Student: How does a nanobody grip a surface where charged carboxylates, which prefer water, lie beside greasy aromatic rings? That is the problem on the response regulatory domain of RpfG, a cyclic di-GMP phosphodiesterase from Xanthomonas campestris pv. campestris.

The target is: NIVIVDDQMSARTMLRHVIEDIAPELKVYDFGDPLDALSWCEAGRVDLLLLDYRMPGMDGLEFARRLRRLPSHRDIPIILITIVGDEPIRQAALEAGVIDFLVKPIRPRELRARCSNLL

The starting nanobody, numbered sequentially along its chain, is: EVQLVESGGGLVQPGGSLRLSCAASGFTISIYNLAWFRQAPGKEREGVSGIRVPSGSTYYADSVKGRFTISSDNAKNTVYLQMNSLRPEDTAVYYCARYVRLSYGGRPRIQVLYWGKGTLVTVSS

Folding the sequences together gives this model.
């Protein structure tokens, strides 16, 4: 199961398309609301999380921190999606358990490579 | 373990009122979405009302608007369904549910993650 959390529909759609192209057998769950996503992750199995940093209500750092408090979710690969100018948060994100980063605008080739390495 | 336990069902005459309770355990309702569904004999389970507890936003099926009210009490970790002006067609087993909204690439859908065991409401003379 792959989880996508991004408040922007166009971003979620692009990410879903790339994942479905490289691994059509995988189930993809996408969420515009991080609380819905966190609730789903608590109840389900997650193999990879694509997590937007800038979201209203709960940003990607807070999401990652809450997810990591769940023992069964300690080792889930998290890729944090940022924009140019977000570089200062990278140390805090690594401390929160994020393992990789992508910068918007997302290039499908780059996304494919990073997801293939983790899957 | 996540559990949802409904109570408050029973026999009531048409035009009467009942208040259903859904006591949650294993999680704190304040950051989750909860809903009531019902299933009449021989029919599919249908959504009745929902609440997004963080925002307080509520939803009602057209068949119950103006008669039913969903609410929550974070201190008691409980969600309620106040049912007024009950009709025989409201007869059903009522289920509490915790749900999430999936975007599905821009097509919003709900997914129920946990169901309660149900409480029977019978509206009859």

Tutor: Every structure and outcome here is predicted by computation, with no binding measured. Each round modifies the baseline, the best design so far.

Student: What does G106H do in CDR3, where the glycine only grazes target Met9?

Tutor: The prediction is essentially unchanged, so glycine stays. Histidine rests against Met9, but that contact apparently adds little.

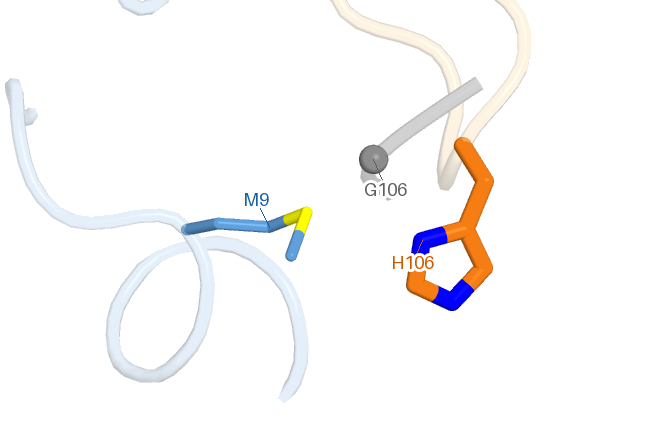
G106H beside target Met9, with the old residue gray, the new one orange and the target's residues blue. Here and below, any dashes link polar atoms that lie close in one sampled model; the text goes by what most predictions agree on, which may be fewer bonds.

Student: And Y114D? This CDR3 tyrosine lies against target Ala43.

Tutor: It gives a predicted loss and is dropped. No reliable binding pose emerges, perhaps because a charge poorly replaces a ring covering a methyl group.

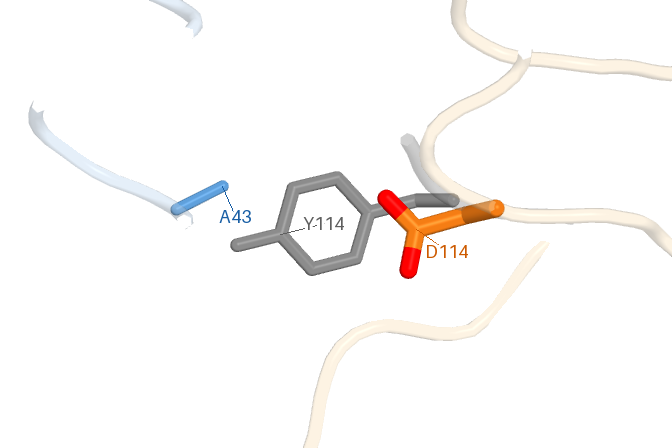
Y114D beside target Ala43.

Student: What about I31N/V100G? Ile31 in CDR1 brushes target Leu35 and Arg66, while Val100 in CDR3 nestles among target Phe31, Asp36, Ser39 and Trp40.

Tutor: A large predicted loss rules out the pair, and the pose becomes uncertain. Removing valine's packing is a plausible cause, though this round cannot separate the mutations.

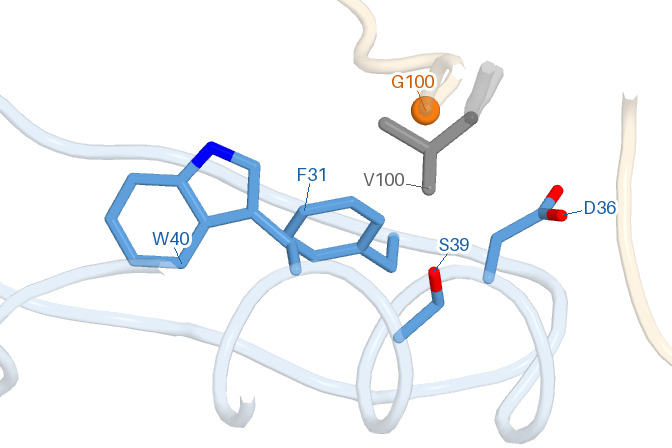
V100G with target Phe31, Asp36, Ser39 and Trp40.

Student: In CDR1, Tyr32 contacts target Ser39 and Glu42, hydrogen bonding to the latter. How does Y32R fare?

Tutor: Tyrosine stays, since arginine brings a predicted loss. Arginine lies against target Leu35 instead. Binder Thr28 and Ile29 pick up contacts, but binder Pro54 leaves Leu35, and binder Arg101 loses its salt bridge to target Asp33 and backbone hydrogen bond to target Asp36. The rearrangement seems to cost more than it returns.

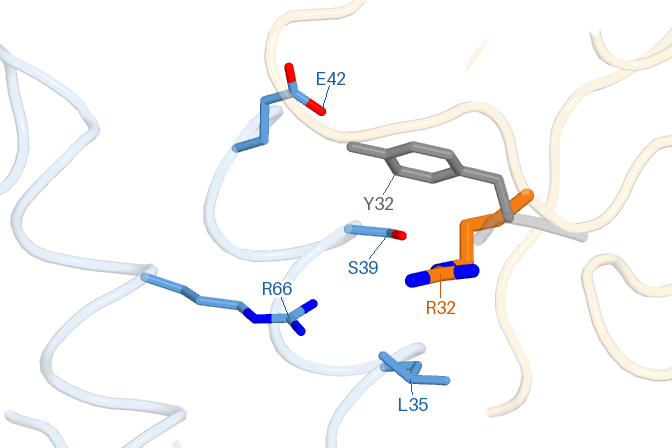
Y32R with target Leu35, Ser39, Glu42 and Arg66.

Student: What if V100K alone replaces that valine beside target Phe31 and Trp40?

Tutor: The predicted loss is large, so valine remains. The variant cannot be placed with confidence; a long, charged side chain probably fits badly in this partly aromatic spot.

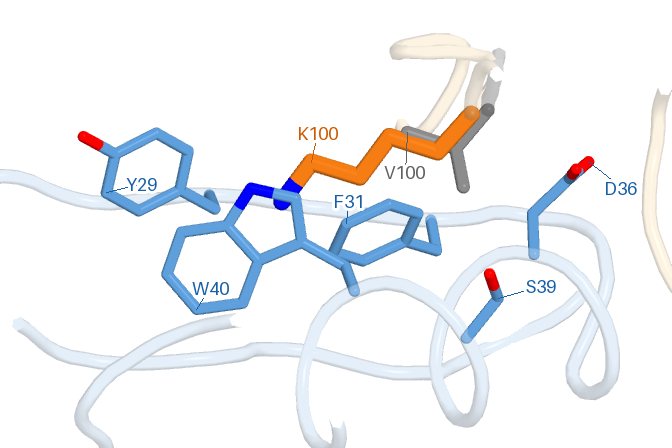
V100K laid onto the earlier design's pose, with target Tyr29, Phe31, Asp36, Ser39 and Trp40.

Student: And Y32H, at the tyrosine touching target Ser39 and Glu42?

Tutor: It comes out about level, and the baseline stands. Histidine touches Ser39 and hydrogen bonds to it, suggesting that another polar ring can serve where arginine does not.

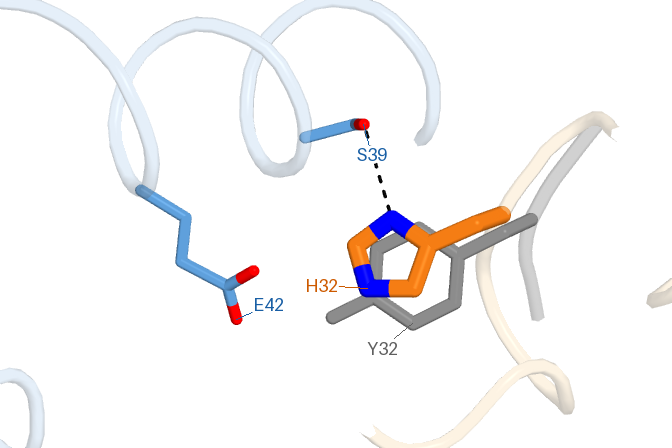
Y32H with target Ser39 and Glu42.

Student: Ser103 in CDR3 hydrogen bonds to target Arg12 and the Gly32 backbone, and sits against target Asp30, pairing backbone to backbone. What does S103G do?

Tutor: It yields a predicted gain and becomes the baseline. Glycine keeps only the backbone bond to Asp30, so the contacts don't explain the gain. Its flexibility may let that pairing form more comfortably.

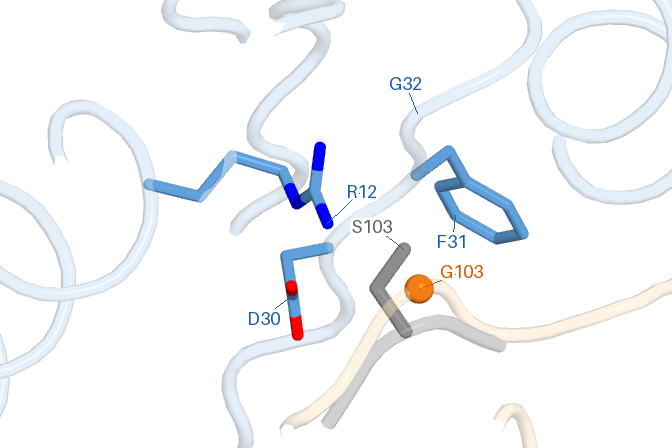
S103G with target Arg12, Asp30, Phe31 and Gly32.

Student: How about I31Y, where the isoleucine now just skims target Leu35?

Tutor: That is a predicted loss, and it is discarded. Tyrosine finds no lasting partner, although binder Tyr104 gains contact with target Asp30. The cause is unclear.

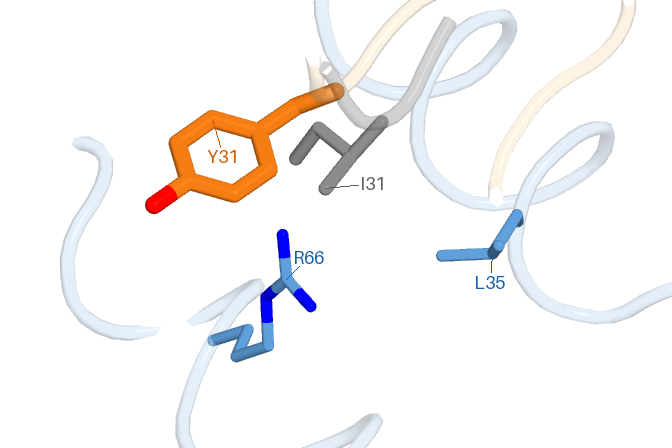
I31Y with target Leu35 and Arg66.

Student: Arg101 in CDR3 forms salt bridges with target Asp33 and Asp36, plus a backbone hydrogen bond to Asp36. What happens with R101S?

Tutor: A predicted loss follows, so arginine is kept. Serine scarcely reaches target Phe31 and Asp36, and binder Val100 leaves target Ser39. Losing the charge pairing is the likely cost.

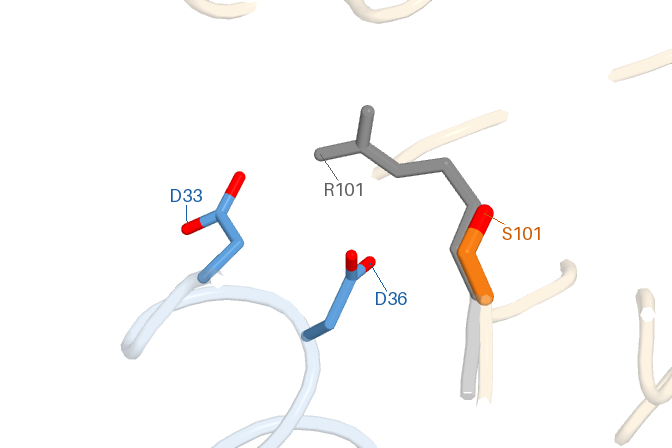
R101S with target Asp33 and Asp36.

Student: And L102A/Q111P in CDR3? Leu102 leans on target Phe31, and Gln111 hydrogen bonds to target Trp40.

Tutor: Together they cause a large predicted loss, and neither is kept. There is no dependable pose. Alanine offers less nonpolar surface, while proline removes the side-chain amide and constrains the backbone; either could be responsible.

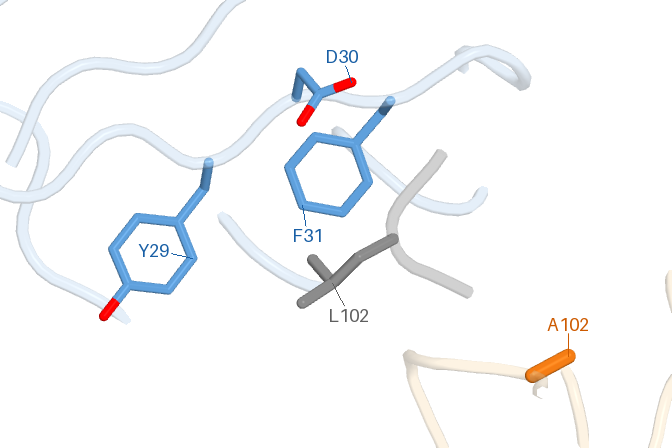
L102A laid onto the earlier design's pose, with target Tyr29, Asp30 and Phe31.

Student: Leu113 in CDR3 sits against target Trp40 and Ala43. What of L113F?

Tutor: It is set aside with a large predicted loss. Phenylalanine touches the same residues, but binder Arg98 loses its hydrogen bond to target Ser39, and binder Tyr114 leaves Ala43. The bulkier ring may displace its neighbours.

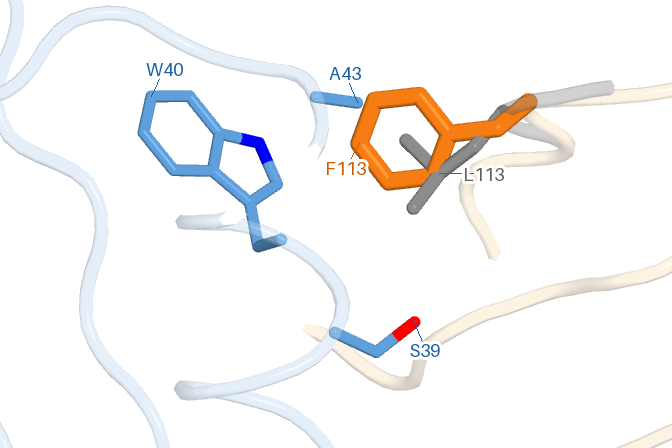
L113F with target Ser39, Trp40 and Ala43.

Student: What does R101Y do to the arginine bridging target Asp33 and Asp36?

Tutor: The result is a predicted loss, leaving the baseline in place. Like serine, tyrosine merely brushes target Phe31 and Asp36, suggesting that bulk cannot substitute for charge.

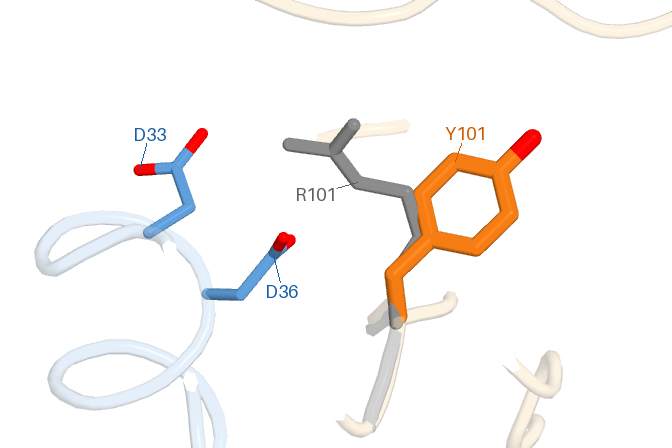
R101Y with target Asp33 and Asp36.

Student: How does S57K/L102V fare? Ser57 in CDR2 has no stable target contact, and binder Leu102 touches target Phe31.

Tutor: Both enter the baseline with a predicted gain. Lys57 finds no steady partner, whereas Val102 contacts target Tyr29 as well as Phe31, and binder Tyr104 also reaches Tyr29. The shorter side chain may seat the loop better, but lysine's charge could also help near an acidic surface, and neither mutation is tested alone.

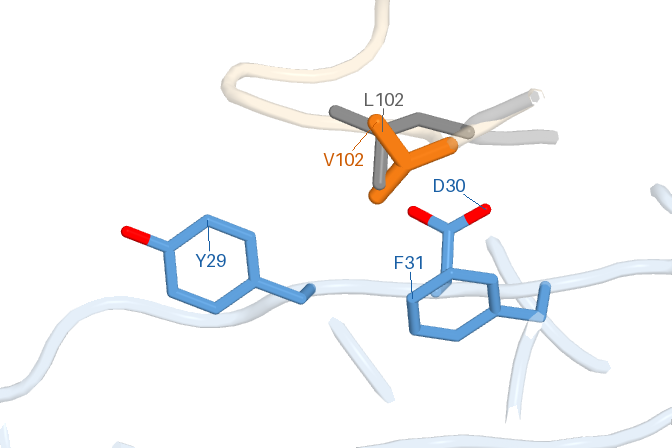
L102V with target Tyr29, Asp30 and Phe31.

Student: And L113F/Y114D, changing the leucine on target Trp40 and Ala43 along with the tyrosine on Ala43?

Tutor: The pair shows a large predicted loss and is dropped. Phenylalanine keeps leucine's partners, but aspartate holds nothing steadily. Binder Arg98 loses its bonds to target Ser39 and Glu42, and binder Arg101 its packing against target Asp36. Crowding and an added negative charge may both contribute.

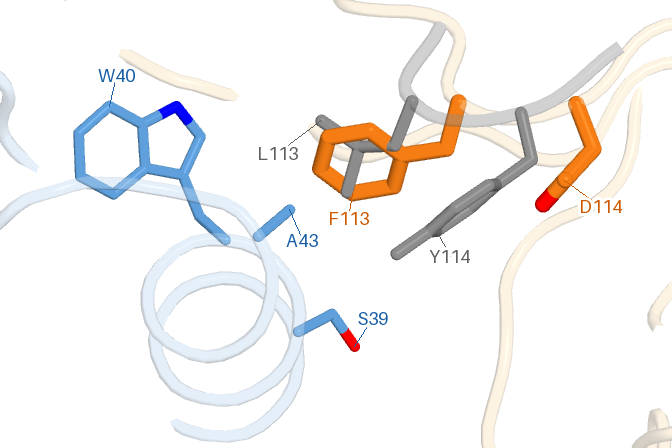
L113F/Y114D with target Ser39, Trp40 and Ala43.

Student: Binder Val102 now spans target Tyr29 and Phe31. What about V102I?

Tutor: Isoleucine produces a predicted loss, so valine stays. It contacts only Phe31, binder Tyr104 trades target Tyr29 for Arg16, and binder Arg101 loses packing against target Asp36. Leucine also misses Tyr29, so valine's size seems the better fit.

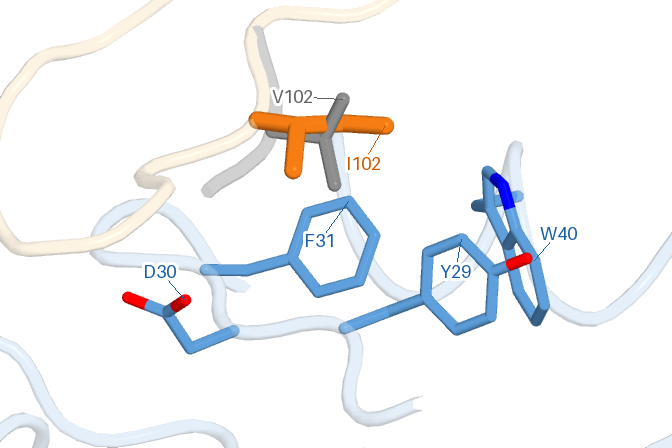
V102I with target Tyr29, Asp30, Phe31 and Trp40.

Student: What does Y99W do? That CDR3 tyrosine only grazes target Asp36.

Tutor: It brings a predicted gain and is kept. Tryptophan still hardly touches Asp36, but Arg52 in CDR2 takes over the salt bridges to target Asp33 and Asp36 from binder Arg101, and binder Leu113 adds contact with target Ser39. The effect looks indirect, perhaps through repositioned loops.

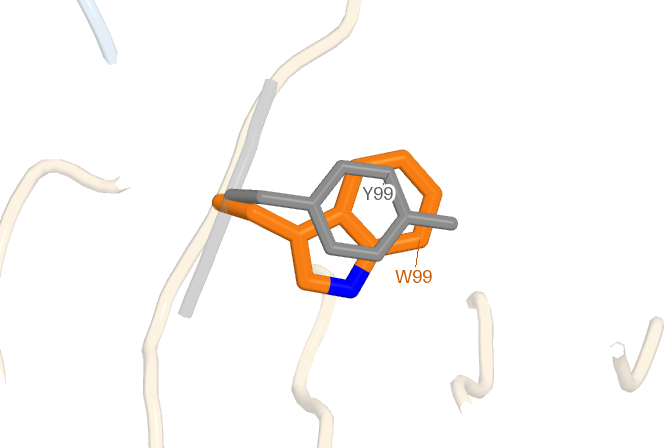
Y99W, with no target residue close enough to be drawn.

Student: Which design is best overall?

Tutor: The one carrying S57K/Y99W/L102V/S103G, with a large predicted gain over the start and a confidently modelled interface.

Its sequence is: EVQLVESGGGLVQPGGSLRLSCAASGFTISIYNLAWFRQAPGKEREGVSGIRVPSGKTYYADSVKGRFTISSDNAKNTVYLQMNSLRPEDTAVYYCARWVRVGYGGRPRIQVLYWGKGTLVTVSS

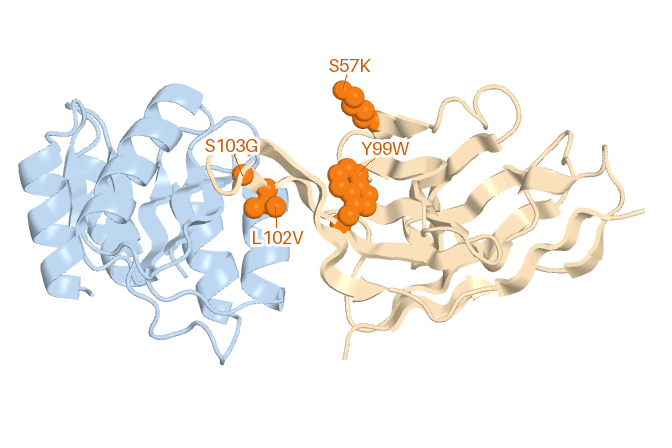
The final complex, with the target pale blue, the binder pale orange and side chains that differ from the start as orange spheres.

Student: So what does this target want from a binder?

Tutor: The predictions favor modestly sized nonpolar side chains against the target's aromatics: binder Val100 and Leu113 on Trp40, and Val102 on Tyr29 and Phe31. Around them, binder Tyr104 covers target Lys27 and Tyr29, Tyr114 covers target Ala43, and Gln111 hydrogen bonds to target Trp40. Glycine is preferred to serine at binder position 103 for backbone pairing with target Asp30, and tryptophan to tyrosine at 99.

For the acidic groups, they favor arginines: binder Arg98 at target Glu42, and binder Arg52 or Arg101 at target Asp33 and Asp36. Binder position 32 suits a polar ring, tyrosine or histidine, better than arginine. On the binder, they argue against lysine at 100, aspartate at 114, extra bulk at 31, 102 or 113, and removing the charge at 101 while it holds the salt bridges.